# Side-chain substitutions in a minibinder against a DUF4867 domain

A single glutamate, set in a loop of the target, is met in the starting design by a salt bridge, an aromatic ring and a backbone hydrogen bond. The target is a DUF4867 domain-containing protein from Bacillota, possibly one domain of a longer chain, and its partner is a 69-residue minibinder. All structures and binding changes described here are computed, and none is measured in the laboratory.

Target sequence: MKTVMDAEFRAYGRVLDVDTQEFVEAINAHKEIPAGEVVYEPSVAEFEKLPLYKEMTESVYGDMPVEFGHCSGWNKTLNALEYHRSSEIDIAATDLVLMLGRQQDIDPENYTYDTAKVECFKVPAGTAVELYATTLHYAPCGVDGQEFRCGVVLPRHTNEELKSQPEAKGEDELLFAVNKWLIAHKDSGLEKEGAWIGLQGKNLTLA

Starting binder: MSLAERLRLFNFVIELRNGGPIYVFRVSSPDGSPSTVGVRDPEGKTRYMEFEEAEAYIERILEEDERRR

A model of the two together, with the target as the first chain:
Amino acid sequence: MKTVMDAEFRAYGRVLDVDTQEFVEAINAHKEIPAGEVVYEPSVAEFEKLPLYKEMTESVYGDMPVEFGHCSGWNKTLNALEYHRSSEIDIAATDLVLMLGRQQDIDPENYTYDTAKVECFKVPAGTAVELYATTLHYAPCGVDGQEFRCGVVLPRHTNEELKSQPEAKGEDELLFAVNKWLIAHKDSGLEKEGAWIGLQGKNLTLA
Amino acid sequence: MSLAERLRLFNFVIELRNGGPIYVFRVSSPDGSPSTVGVRDPEGKTRYMEFEEAEAYIERILEEDERRR
């Protein structure tokens, strides 16, 4: 399997030269999540007190308001791809796998995505990456069925409930939450939550 | 949209008049049918609980906040 250290990752993002140790310690002390589940907590006060949060705000995001939380749990399946109108910073506290796509590969007429084009990258524990705004992604996967723990930095209020309802046409069909566009697989169960069904092919599953 | 519906569908924040916000965040299950939700109360304490319990818990906090005007 490719890693984020390989040249192929450059189409999707880059490795950041930042010290992640205090974050890894903080997330390991964070409250345990329900077994077998995936949790996305957008903003964690303990993470937002770290020197790394200040660095993310003032340097990496150029003084734009950001939130620092985590996505953690057990996953081995693609289920969906999402993107933001911004980069996302992911910080692996455990080894994990990212399943990634490119906005350029979304069919502009019907907003579908061929899952055969999805690429997988291993992120070693302690590694921070930027995923470019053009990069599609969803929940990380654990390695060998293990729990993953991933720090997530995004613009403040990302993934919150939309307060407006634009006309459902064009890219707005994918608009699922604040700063979140989502294309789901029919086998994900996300259609019941209002997600656009547009992933075509296998619902990719790690062995 | 009702609180019960929002709990099943969204991550969201409830701002209080007196104290820190309530954060609500989704828990996902491999079968796509999660039974729990994460709630962080105004004091920053996180709990994972069933949807009906979460609704009652949040409503109690909102009632307390309203009484403190």

The glutamate is target E161, and it meets binder R6, F10 and N11. Elsewhere, the binder's second strand runs along target residues 37 to 43, with a backbone hydrogen bond between binder S28 and target V38. Each candidate carries one substitution in the parent, the best design so far, and replaces that parent only if its predicted binding is better.

## The binder's central loop and neighbouring strands

After D31N, the binder is predicted to show the same affinity as the parent. Neither side chain at this loop position makes steady contact with the target, which may be why removing the charge matters so little. D31 stays.

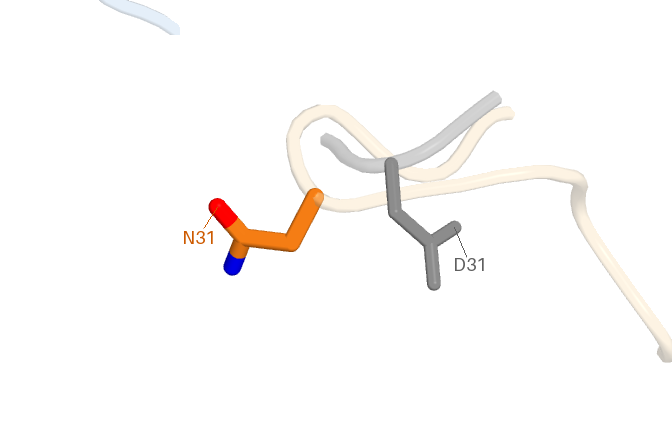
D31N, with no target residue near enough to draw; close-ups show the old side chain in gray, the new one in orange and target residues in blue. These views use one predicted model apiece and draw its polar contacts as dashes; the text counts only contacts that most of the models share.

Were the binder to take on P30Y, the predicted result would be a loss of binding. This loop proline only grazes target G36 and E37, and the tyrosine candidate cannot be placed reliably. So light a contact explains little, although proline may hold the loop in a useful shape.

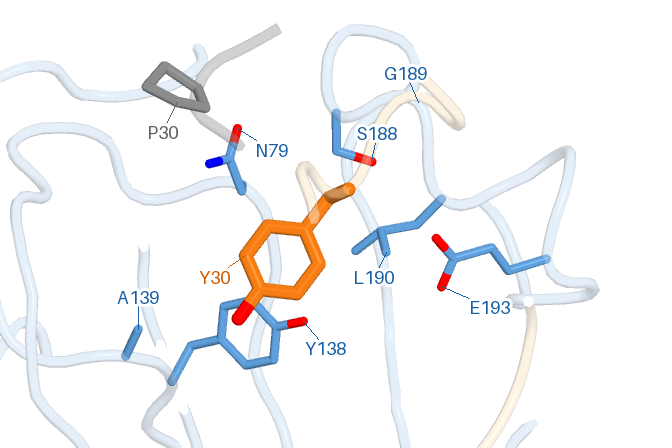
P30Y, laid onto the parent's pose, with target N79, Y138, L190 and E193 among the residues drawn.

With R40L, binding is expected to decrease. The arginine, on the binder's third strand, forms a salt bridge with target E41 and a hydrogen bond to the backbone of target S43. Leucine can offer neither, a plausible reason why the candidate finds no dependable pose.

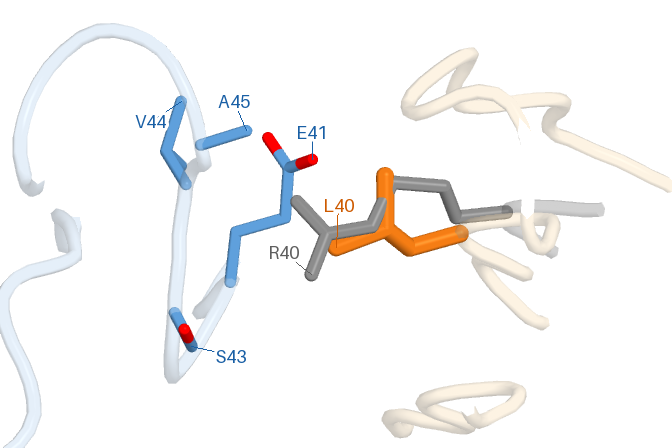
R40L beside target E41, S43, V44 and A45.

In the K45E candidate, predicted recognition of the target is better. Position 45, on the binder's fourth strand, has no steady target contact before or after, so contacts do not explain the gain. The charge reversal might act within the binder or at longer range. This candidate becomes the parent.

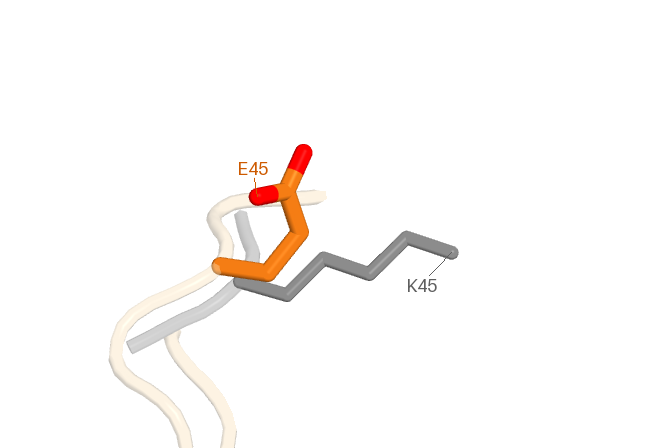
K45E, with no target residue close enough to draw.

The modelled affinity of D31N, now set against the parent carrying E45, comes out even. The position again lacks steady target contact. Binder F25 loses its packing on target P42, and binder P30 its touch on target G36, at no evident cost. The substitution is not kept.

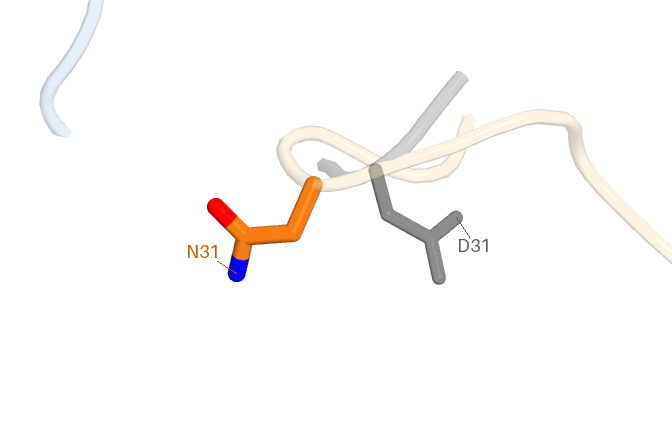
D31N in the new parent, with no target residue in drawing range.

R40K is predicted to leave the binder at parity with the parent. In this parent the arginine shows only the hydrogen bond to the target S43 backbone, while lysine keeps that bond and forms a salt bridge with target E41. Taken with the leucine result, this suggests that a long, positively charged hydrogen-bond donor suits the position. Arginine remains.

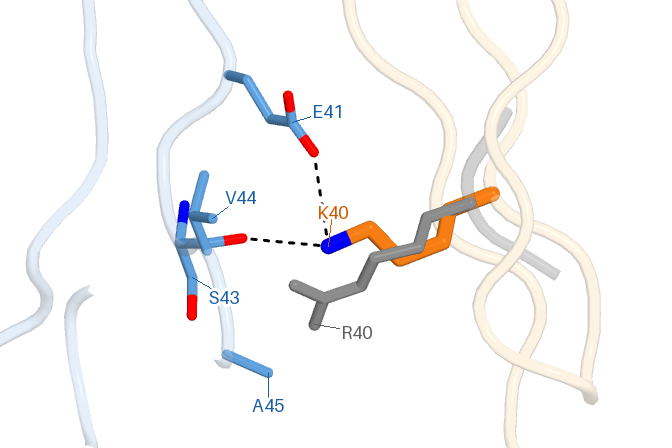
R40K with target E41, S43, V44 and A45.

Adopting S29I would, by prediction, weaken binding. The serine lies in the loop after the binder's second strand and hydrogen bonds to target E37. Isoleucine puts a branched hydrocarbon in place of a small polar group, probably a poor neighbour for a carboxylate, and the candidate's placement is uncertain.

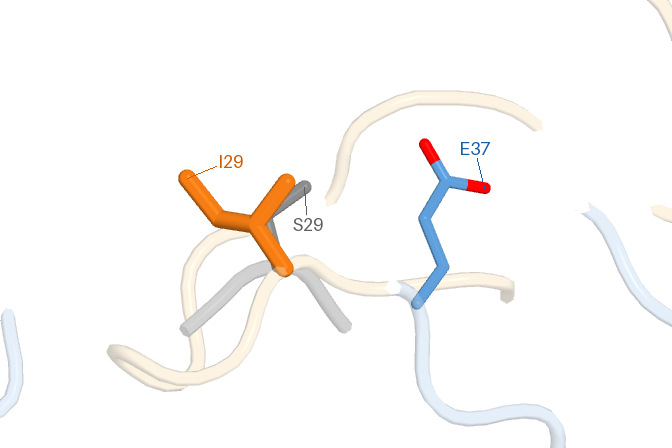
S29I next to target E37.

## The strand face around target V39

Once F25Y is introduced, binding is expected to fall sharply. The phenylalanine, on the binder's second strand, packs against target V39, E41 and P42. Tyrosine adds only a hydroxyl, yet no reliable pose emerges. The site may have no room for that group, or may bury it without a partner.

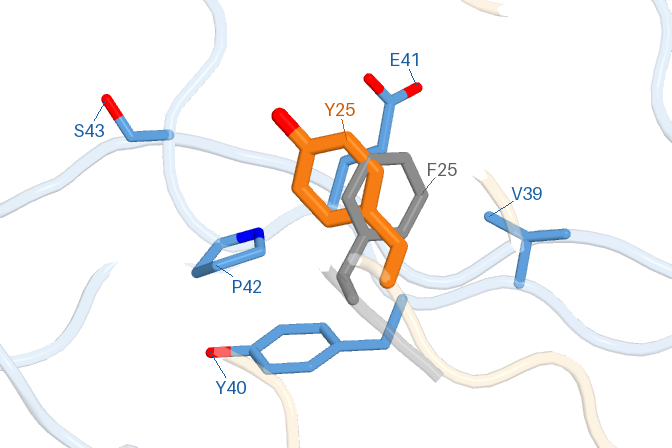
F25Y against target V39, Y40, E41, P42 and S43.

In the F25M candidate, modelled recognition is poorer. Methionine keeps the nonpolar character but trades a flat ring for a flexible chain, which presumably covers target V39 and P42 less well. Its pose, too, is unresolved.

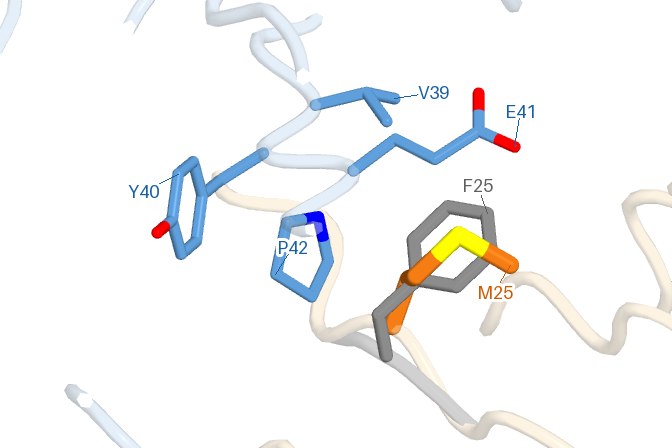
F25M against target V39, Y40, E41 and P42.

The predicted affinity of F25T comes out far behind the parent's, again without a trustworthy pose. Threonine suits a strand, but it is short and partly polar, and probably cannot span the surface that the ring covers. Both hydroxyl-bearing replacements fare worse than methionine, which points to a need for nonpolar bulk. F25 is retained.

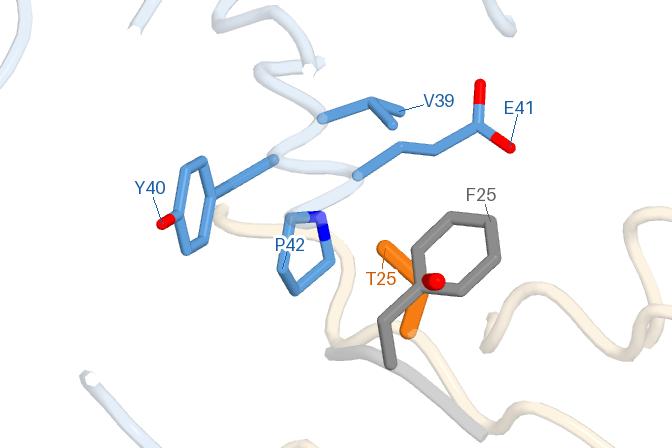
F25T facing target V39, Y40, E41 and P42.

## Flanking loops, outer strand and helix

After F10D, the binder is predicted to lose affinity relative to the parent. The phenylalanine, in the loop following the binder's first helix, rests on target E161. Aspartate would remove that packing and bring one negative charge near another. This is an inference, since the candidate has no well-defined pose.

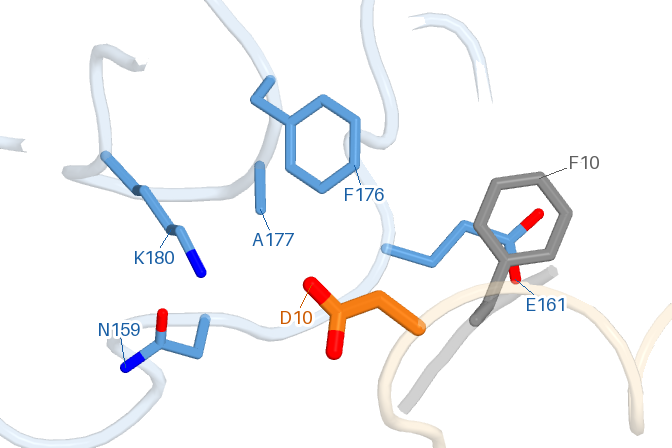
F10D, laid onto the parent's pose, near target N159, E161, F176, A177 and K180.

Were the binder to carry Y48V, the expected result would be a large loss of binding. The tyrosine extends from the binder's fourth strand onto a nonpolar patch formed by target I33, P34 and V39. Valine is hydrophobic but likely too short to reach it, and the complex is no longer modelled with confidence.

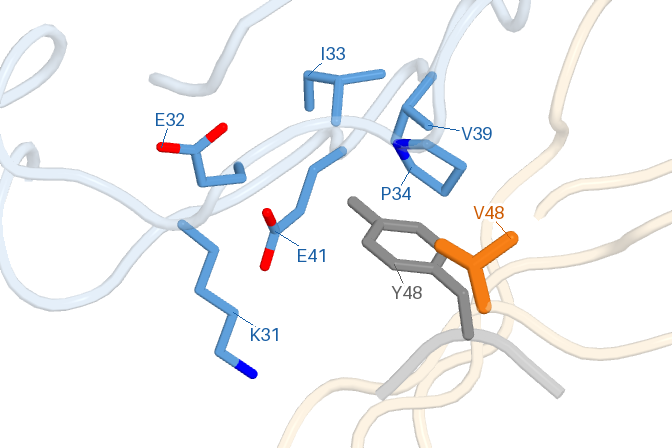
Y48V with target K31, I33, P34 and V39 among the residues drawn.

With S29G, binding is expected to drop below that of the parent, and the pose is again in doubt. Glycine removes the serine side chain beside target E37 and may loosen the loop. Since a larger and a smaller residue both fare worse, bulk alone is an unlikely explanation, and the serine's hydrogen bonding may matter.

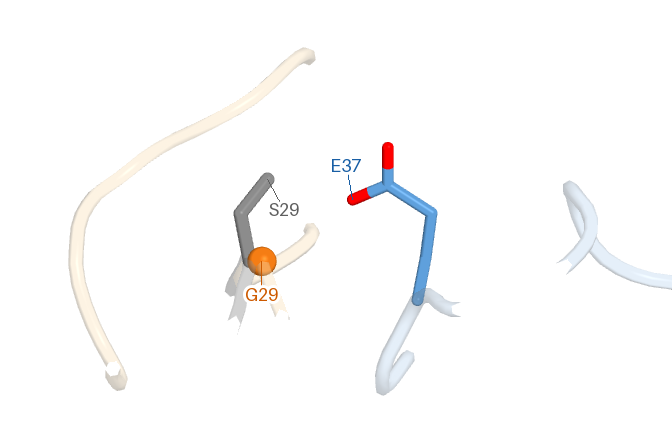
S29G next to target E37.

In the E63A candidate, predicted recognition is intact. The position lies in the binder's second helix, where neither residue touches the target steadily and alanine should fit the fold. With nothing gained, the parent keeps E63.

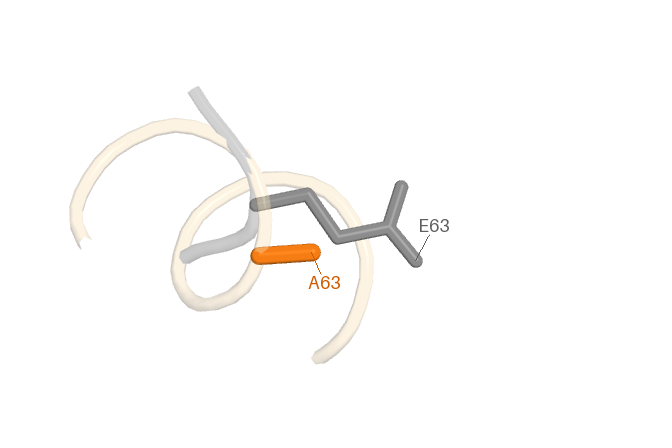
E63A, with no target residue near enough to show.

Set against the parent, F10H comes out level in computed affinity. Histidine packs on target E161 just as phenylalanine does. Unlike aspartate, it offers a flat ring without negative charge, so the position appears to tolerate some polarity in that form. F10 stays.

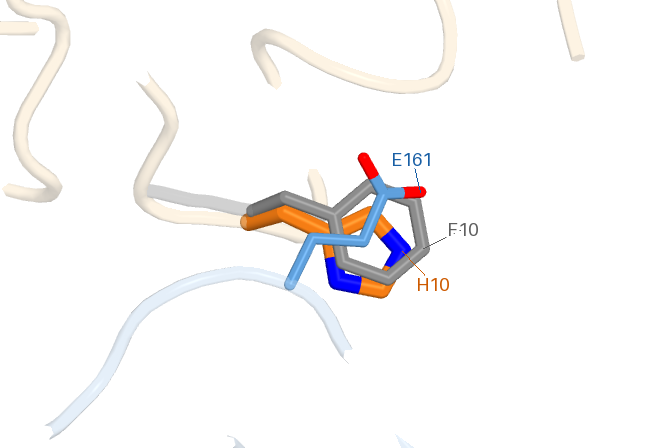
F10H against target E161.

After Y48L, the binder is predicted to show lower affinity, with no dependable pose. The loss is smaller than with valine, consistent with leucine reaching further toward target I33, P34 and V39. Neither aliphatic residue seems to replace the broad face of the tyrosine, which is retained.

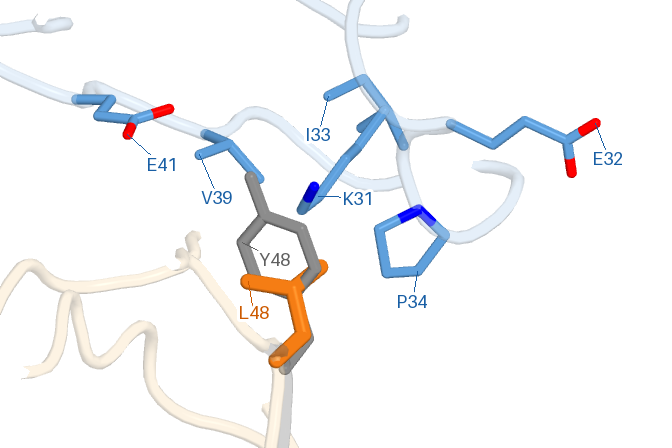
Y48L with target K31, I33, P34 and V39 among the residues drawn.

Were the binder to take on N11T, the predicted result would be a large improvement in binding. In the parent, this loop asparagine hydrogen bonds to the backbone of target N159, while its own backbone pairs with that of target E161. Threonine keeps a hydrogen bond to the N159 backbone, shifts the backbone pairing to N159, and packs on target Y40 and P42. Its combination of a hydroxyl and a methyl plausibly lets it serve the target's loop and the nonpolar surface beside it at once.

The surrounding interface adjusts as well. Binder R6 gains packing on target E161, binder L9 reaches target F176, and the salt bridge to target E193 passes from binder R26 to R8. Binder F25 loses contact with target P42, and binder P30 with target G36. These shifts may share in the gain, and the substitution is carried forward.

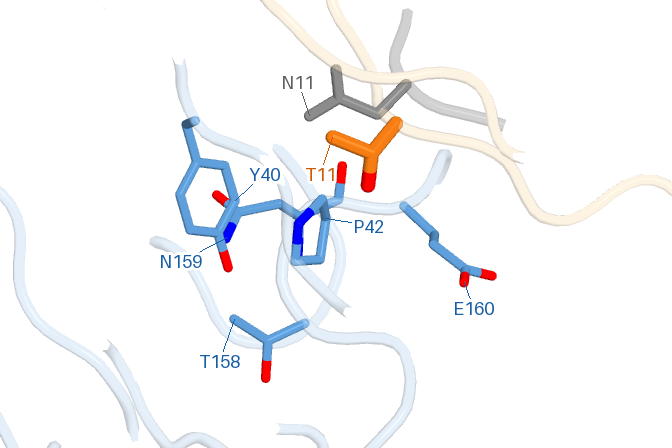
N11T among target Y40, P42, T158, N159 and E160.

## The interface as a whole

The best design overall is K45E/N11T. It is predicted to bind far better than the starting design, and its interface is modelled with confidence.

Final binder: MSLAERLRLFTFVIELRNGGPIYVFRVSSPDGSPSTVGVRDPEGETRYMEFEEAEAYIERILEEDERRR

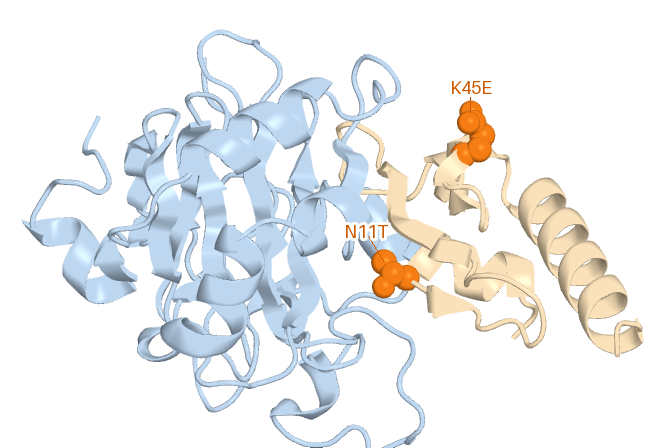
The final complex, with the target in pale blue, the binder in pale orange and the side chains that differ from the start as orange spheres.

The predictions favor a binder that pairs its backbone with target V38 and Y40 and covers the adjacent surface with aromatic rings. Phenylalanine at binder position 25 lies over target V39, Y40 and E41, and tyrosine at position 48 rests on target P34. Smaller side chains are disfavored at both, as is an added hydroxyl at 25.

At the target loop from N159 to E161, the predictions favor threonine at binder position 11 and a ring, phenylalanine or histidine, at 10, where aspartate is best avoided. Binder position 40 calls for arginine or lysine rather than leucine near target E41 and S43, and the final model pairs binder R6 and R8 with target E161 and E193. Binder S29 and P30 are best left in place, although their roles are less clear. Away from the contacts, binder positions 31 and 63 tolerate the substitutions tried, while glutamate is favored over lysine at 45 for reasons the interface does not reveal.